Engineer: The surface this minibinder covers is a patch of strands, loops and a little helix on a peptidylprolyl isomerase from Dothideomycetes.

The target sequence is: MGVEKQTINPGNGADKPKKGDDVTMEYTGYLFDSSAKDNKGKKFDSSVGRADFITKIGLGRVIKGWDEGILGNASQEGMSLGEKATLTISSDYGYGSRGFPGHIPPNSSLVFDVELKAINGKTA

The starting binder, 68 residues long, is: GKEEEKLEKIYVEYFKKKDPRWAKLFKLMRKKYKKEYSARELFEIVEENMDIMSDTMLENIIKELESQ

Computed backbone of the complex, before any changes:
Amino acid sequence: MGVEKQTINPGNGADKPKKGDDVTMEYTGYLFDSSAKDNKGKKFDSSVGRADFITKIGLGRVIKGWDEGILGNASQEGMSLGEKATLTISSDYGYGSRGFPGHIPPNSSLVFDVELKAINGKTA
Amino acid sequence: GKEEEKLEKIYVEYFKKKDPRWAKLFKLMRKKYKKEYSARELFEIVEENMDIMSDTMLENIIKELESQ
Repeated sequence: MGVEKQTINPGNGADKPKKGDDVTMEYTGYLFDSSAKDNKGKKFDSSVGRADFITKIGLGRVIKGWDEGILGNASQEGMSLGEKATLTISSDYGYGSRGFPGHIPPNSSLVFDVELKAINGKTA
Repeated sequence: GKEEEKLEKIYVEYFKKKDPRWAKLFKLMRKKYKKEYSARELFEIVEENMDIMSDTMLENIIKELESQ
């Protein structure tokens, strides 16, 4: 249970966000589907083709899987500036047993492709 | 029913006090999902997600619901 990060493209390794930082993210989110390629089922949201997503990280303003996947935790390293990664997120780190009607079914695991494009305005 | 209409008004005012966009989302969900969910169930769903949903995600969901 939790979040697992698989790095697709490494970042710079040096610049990592801290709790409370503004992070700028590009993302695409899918419902987890073990029968689909790379477990990527139905796409439920994406920033691609829109403005990048900016949020303060580590403050519970995004799902727990994002806070812990981007910042890291005791079990895994956080993202660094410029990193592209896939986050696989269990439902308790996502939208839980209730989900969100019309978008996230109950007890859904999620798969996100993410890119950390900026930390406090600093780009790679 | 009549009880749910009274609760809906209370819930709308609750969300309006925090942020009018959450009241708008709740009303849109009530209109679309009233056969599947009670007013209380939809209140709980929206309220649980207020702390974990970003402004951008909230606005995107509202736009999607408005297009339906």

Analyst: That patch mixes aromatic and aliphatic side chains with charged ones. All structures here are computed rather than measured, as is every verdict on whether a swap strengthens, weakens or maintains binding. Each variant is compared with the incumbent, the best design so far.

Engineer: What does isoleucine 61 to glutamate do, in the binder's fourth helix?

Analyst: It is expected to reduce affinity greatly. Ile61 rests against the target's Phe100 and His103, whereas the variant cannot be placed reliably on the target. Burying a charge beside those rings is probably costly.

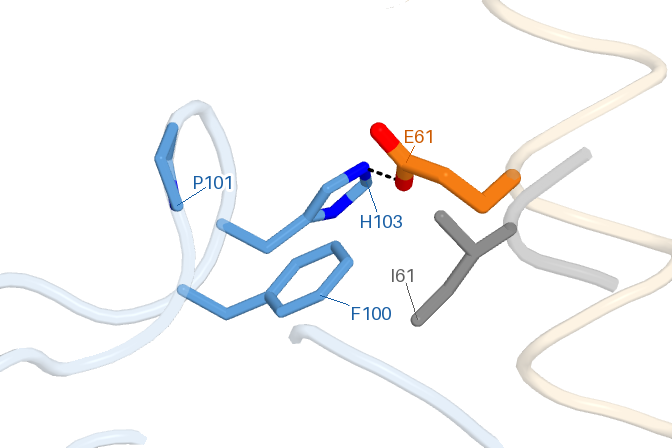
Isoleucine 61 to glutamate near target Phe100, Pro101 and His103, with the old side chain gray, the new one orange and target residues blue. Only one of the repeated predictions is pictured each time, with dashes for its possible hydrogen bonds; the text goes by what most predictions agree on, which may be fewer bonds.

Engineer: And glutamate 44 to aspartate, in the third helix?

Analyst: Predicted binding is essentially unchanged, so the incumbent stays. Glu44 forms a salt bridge with the target's Arg98, which the shorter aspartate only grazes. That bridge seems to contribute little.

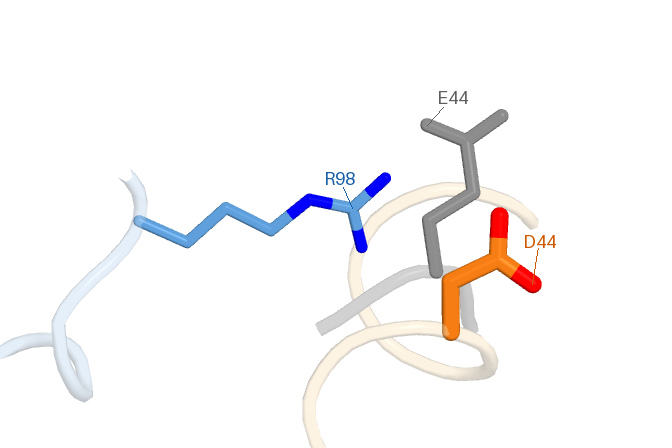
Glutamate 44 to aspartate, with target Arg98.

Engineer: How about methionine 53 to histidine, in the loop before the fourth helix, together with glutamate 64 to aspartate, within that helix?

Analyst: The pair scores far below the incumbent. Met53 lies against the target's Phe100 and Glu64 hydrogen-bonds to its His103, but the variant's binding position is uncertain. Either a polar ring at a greasy contact or a shortened acid could be responsible.

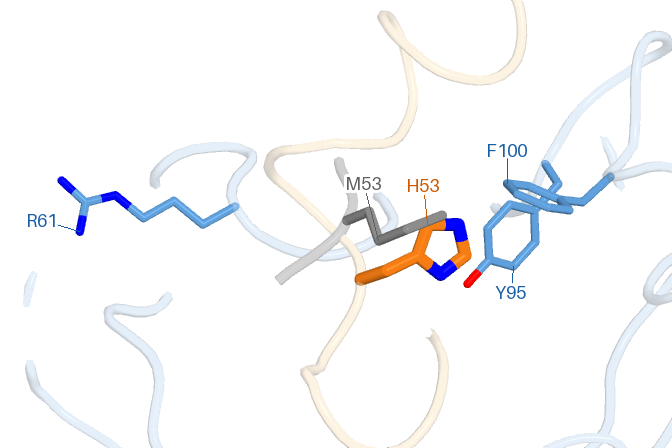
Methionine 53 to histidine, with target Arg61, Tyr95 and Phe100.

Engineer: What about isoleucine 52 to tyrosine in the third helix, plus asparagine 60 to glutamate in the fourth?

Analyst: That is a poorer predicted binder. Tyr52 keeps isoleucine's contacts with the target's Ile63 and Tyr95 and adds Arg61 and Val62. Glu60 turns a hydrogen bond to the target's Arg50 into a salt bridge. These contacts don't explain the loss, and neither swap can be blamed alone.

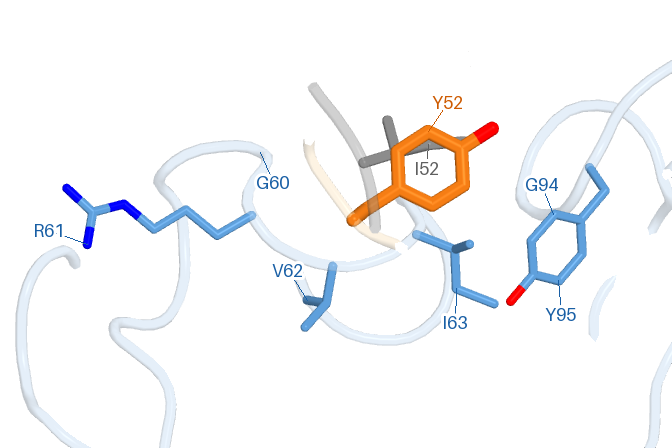
Isoleucine 52 to tyrosine, with target Arg61, Val62, Ile63 and Tyr95.

Engineer: And isoleucine 52 to glutamine, by itself?

Analyst: It scores below the incumbent. Isoleucine's fit against the target's Ile63 and Tyr95 gives way to a complex with no dependable arrangement. A polar amide probably suits this hydrophobic spot poorly.

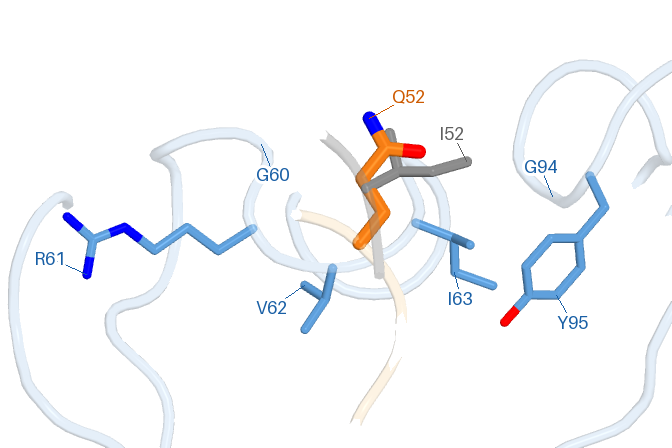
Isoleucine 52 to glutamine, with target Val62, Ile63 and Tyr95.

Engineer: What happens with tyrosine 37 to valine, in the loop after the second helix?

Analyst: That is a predicted loss. Tyr37 leans on the target's Pro101, while valine makes no lasting contact, perhaps because it is too short to reach.

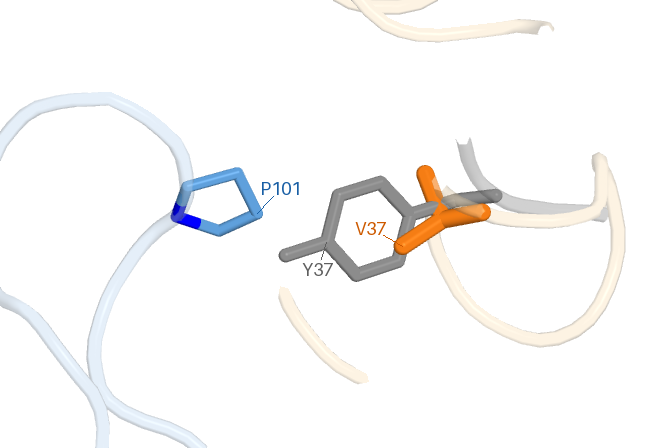
Tyrosine 37 to valine, with target Pro101.

Engineer: And asparagine 49 to methionine, in the third helix?

Analyst: It scores about level with the incumbent and is not kept. Methionine preserves asparagine's contact with the target's Phe100 and also reaches Tyr95, to no evident benefit.

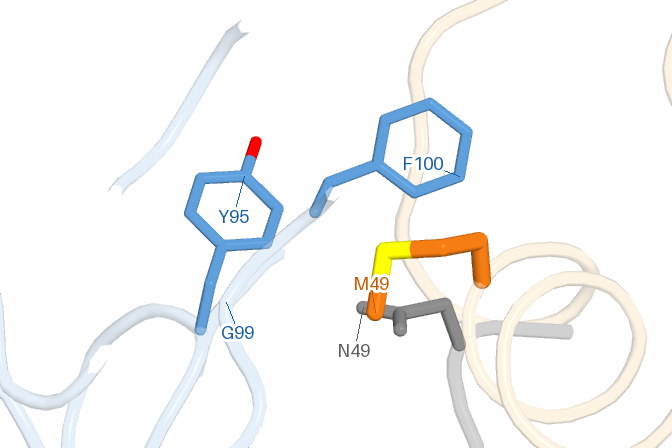
Asparagine 49 to methionine, with target Tyr95, Gly99 and Phe100.

Engineer: What does isoleucine 61 to arginine give?

Analyst: A large predicted loss. Where isoleucine meets the target's Phe100 and His103, arginine leaves no trustworthy model of the complex. Both charges fare badly here, which suggests that the position needs a nonpolar side chain.

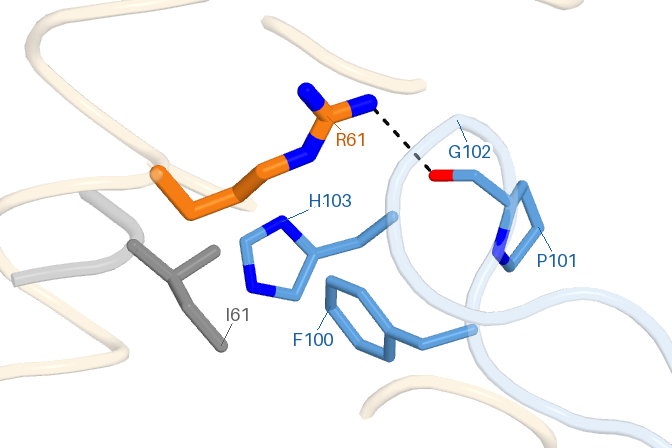
Isoleucine 61 to arginine, with target Phe100, Pro101, Gly102 and His103.

Engineer: How does tyrosine 37 to isoleucine fare alongside asparagine 60 to aspartate?

Analyst: This variant is expected to enhance affinity greatly, and it becomes the incumbent. Ile37 retains the contact with the target's Pro101. Asp60 replaces the hydrogen bond to the target's Arg50 with a salt bridge, although it sits near the like charge of target Asp45. Elsewhere, binder Thr56 gains hydrogen bonds to the target's Tyr27 and Asp45, and binder Ser54 loses touch with target Phe53. The new polar links may drive the gain, but the swaps' contributions cannot be separated.

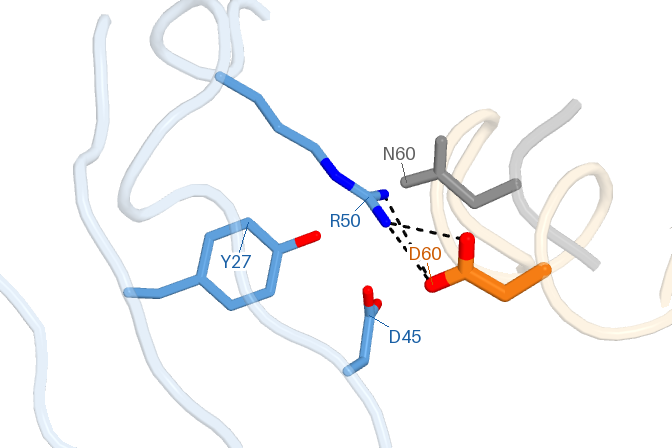
Asparagine 60 to aspartate, with target Tyr27, Asp45 and Arg50.

Engineer: From there, what about isoleucine 52 to leucine?

Analyst: It is a much poorer predicted binder. In this incumbent, Ile52 touches the target's Val62 and Tyr95. Leucine touches Val62 and Ile63 and makes a backbone hydrogen bond with Tyr95, while binder Met57 loses its contact with that tyrosine. Moving the side chain's branch point may disturb the neighbouring packing, so shape seems to matter as well as greasiness.

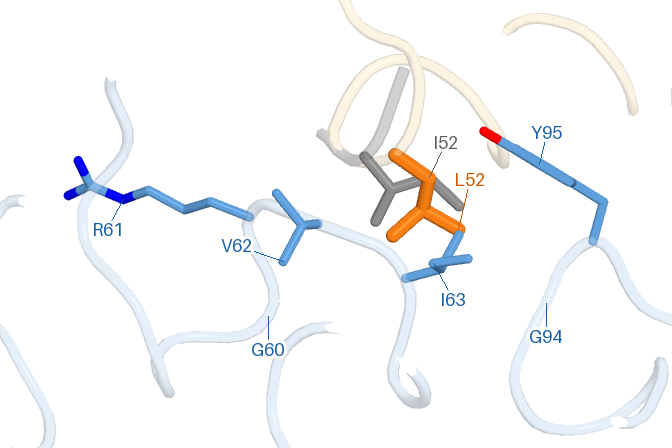
Isoleucine 52 to leucine, with target Val62, Ile63 and Tyr95.

Engineer: And asparagine 49 to alanine?

Analyst: That is a predicted gain, and it is carried forward. Both residues touch the target's Phe100, so the contacts offer no explanation. Alanine favors helices and may fit beside the ring without asparagine's polarity or methionine's bulk.

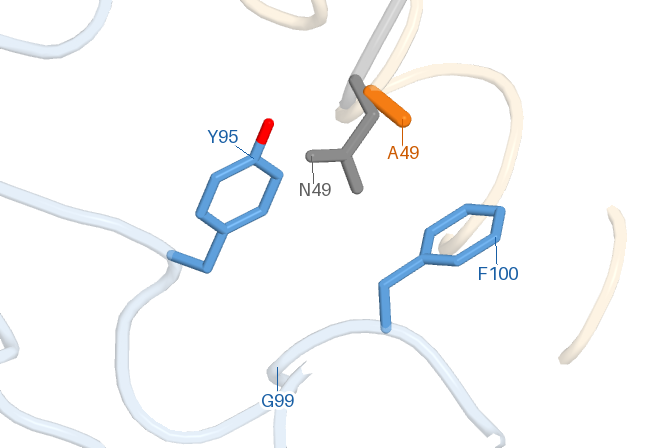
Asparagine 49 to alanine, with target Tyr95, Gly99 and Phe100.

Engineer: What does methionine 29 to tyrosine do, in the second helix?

Analyst: It scores far below the incumbent. Met29 lies across the target's Phe100 and Pro101. Tyrosine stays against Pro101 and hydrogen-bonds to its backbone, but gives up Phe100. Binder Ile61 also loses Phe100, while binder Met57 picks up target His103. The rigid ring probably disrupts the packing around Phe100.

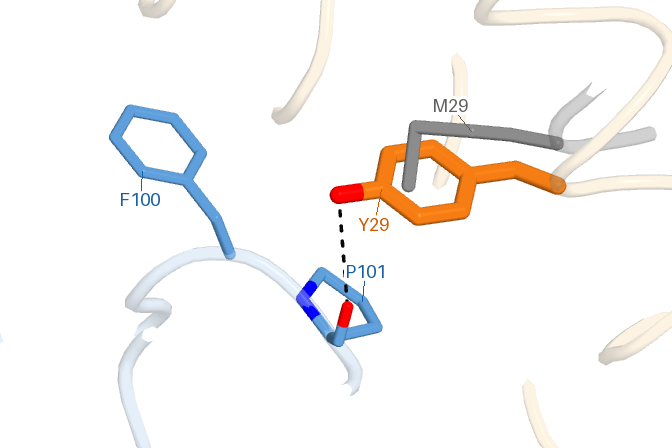
Methionine 29 to tyrosine, with target Phe100 and Pro101.

Engineer: How about glutamate 48 to lysine in the third helix, with methionine 57 to glutamine in the fourth?

Analyst: Together they are expected to reduce affinity sharply. Glu48's salt bridge to the target's Arg98 disappears, and lysine finds no stable partner. Met57 nestles among the target's Phe44, Asp45, Tyr95 and Ile104, whereas glutamine only touches Asp45 and hydrogen-bonds to Tyr95. Binder Ser54 regains target Phe53. The reversed charge, the lost hydrophobic packing or both could account for the result.

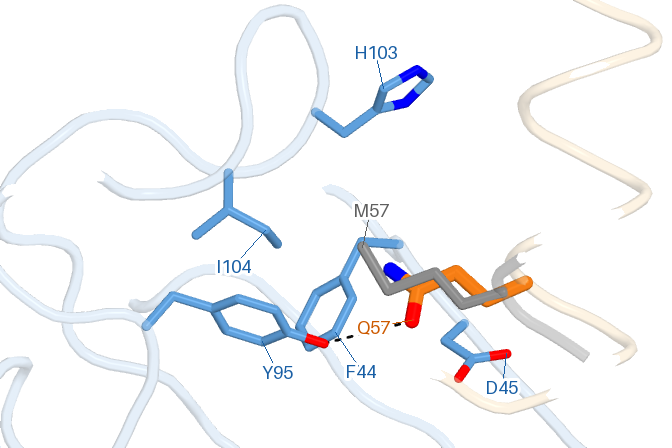
Methionine 57 to glutamine, with target Phe44, Asp45, Tyr95 and Ile104.

Engineer: And methionine 53 to tyrosine?

Analyst: The predicted loss is large. Methionine sits against the target's Phe100, and with tyrosine the binder has no convincing placement. As the histidine variant also hints, this space may accept a flexible chain more readily than a ring.

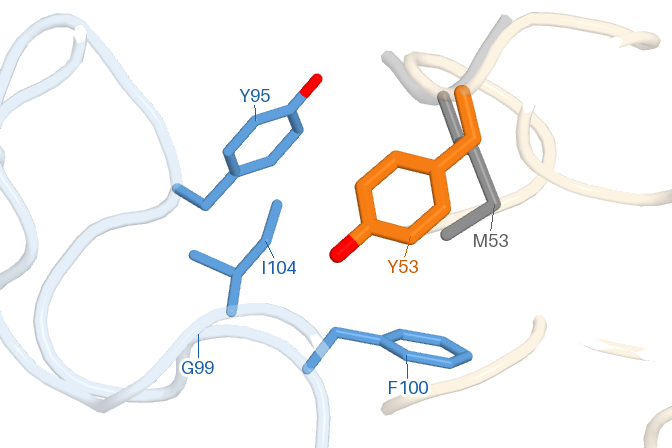
Methionine 53 to tyrosine, with target Tyr95, Phe100 and Ile104.

Engineer: What about threonine 56 to asparagine, in the fourth helix?

Analyst: It is a better predicted binder and takes over as incumbent. By this stage Thr56 simply rests against the target's Arg50. Asparagine keeps that contact and adds a hydrogen bond to target Tyr27, while binder Ser54 recovers target Phe53. The amide's longer reach plausibly suits the tyrosine's hydroxyl.

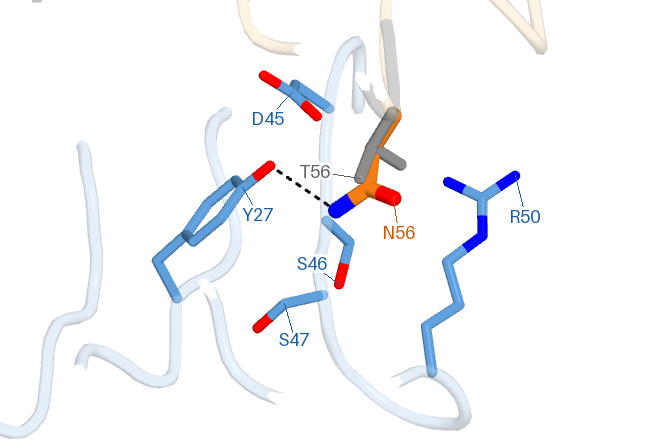
Threonine 56 to asparagine, with target Tyr27, Asp45 and Arg50.

Engineer: And methionine 57 to isoleucine?

Analyst: That swap is expected to reduce affinity. Isoleucine holds on to the target's Phe44 and Asp45 but loses Tyr95 and Ile104, probably because it is too short to span the pocket. A new backbone hydrogen bond between binder Asn56 and target Arg50 does not make up the difference.

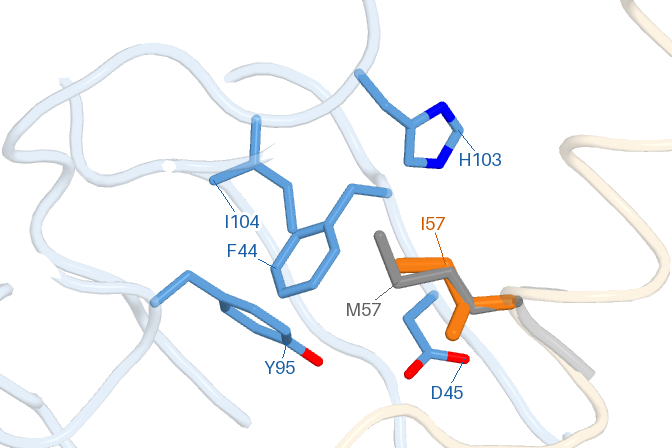
Methionine 57 to isoleucine, with target Phe44, Asp45, Tyr95 and Ile104.

Engineer: What does glutamate 64 to glutamine give?

Analyst: Expected affinity stays about the same, and the incumbent keeps Glu64. The hydrogen bond to the target's His103 fades to a glancing contact, so it appears dispensable. That points toward His53 as the problem in the earlier pair, though Asp64 is never seen alone.

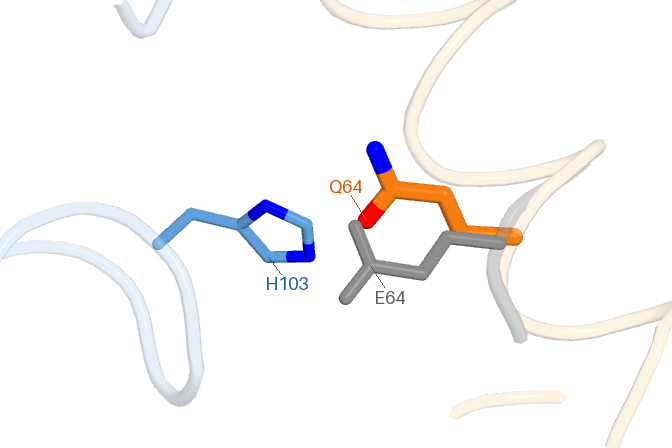
Glutamate 64 to glutamine, with target His103.

Engineer: And aspartate 60 to valine?

Analyst: The variant scores below the incumbent. Aspartate's salt bridge to the target's Arg50 is gone, and valine has no consistent contact. Arg50 instead gains a hydrogen bond from binder Asn56 and a salt bridge from binder Glu59, which apparently do not fully compensate.

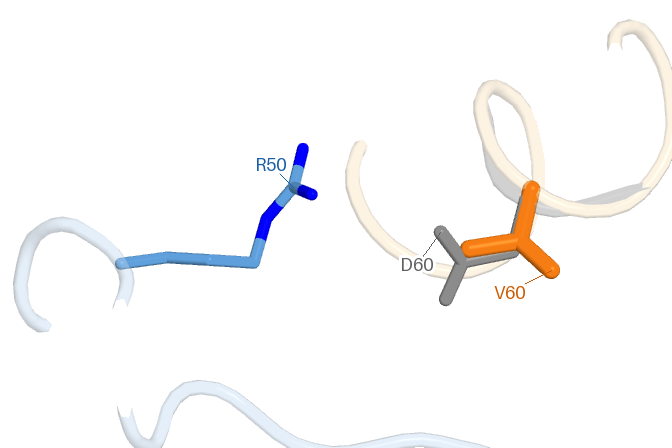
Aspartate 60 to valine, with target Arg50.

Engineer: Which design comes out best overall?

Analyst: The one combining tyrosine 37 to isoleucine, asparagine 49 to alanine, threonine 56 to asparagine and asparagine 60 to aspartate. It is a far better predicted binder than the start, and its interface is modelled with confidence.

Its sequence is: GKEEEKLEKIYVEYFKKKDPRWAKLFKLMRKKYKKEISARELFEIVEEAMDIMSDNMLEDIIKELESQ

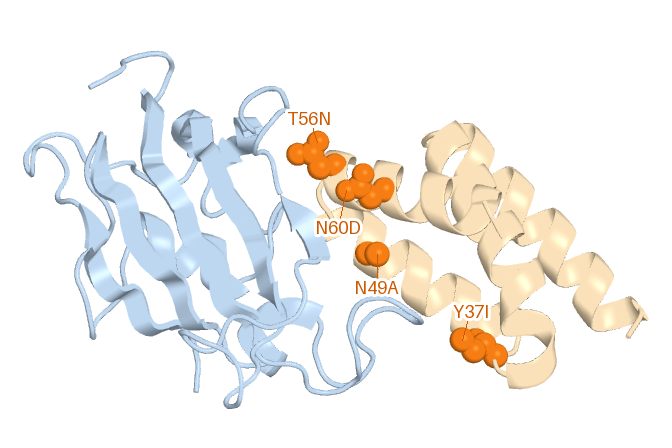
The whole final complex, with the target pale blue, the binder pale orange and side chains that differ from the start as orange spheres.

Engineer: So what does this target want from a binder?

Analyst: The predictions favor a snug nonpolar cradle for the target's Phe100 and Pro101, built from binder Met29, Tyr33, Ile37, Ile45, Met53, Ile61 and a small Ala49. Beside it, they favor isoleucine at binder position 52, against the target's Val62, Ile63 and Tyr95, and a long, flexible methionine at 57, reaching from target Phe44 to Tyr95 and Ile104.

Among polar contacts, they favor binder Asn56 for the target's Tyr27 and binder Asp60 for its Arg50. Binder Glu48 may be worth keeping opposite target Arg98, though its effect is not isolated, while Glu44 and Glu64 tolerate aspartate and glutamine respectively.

They disfavor a charge at binder position 61, tyrosine at 29 or 53, valine at 37 or 60, a shorter branched chain at 57, and even so close a substitute as leucine at 52. An added hydrogen bond is not expected to repay disturbed hydrophobic packing on this surface.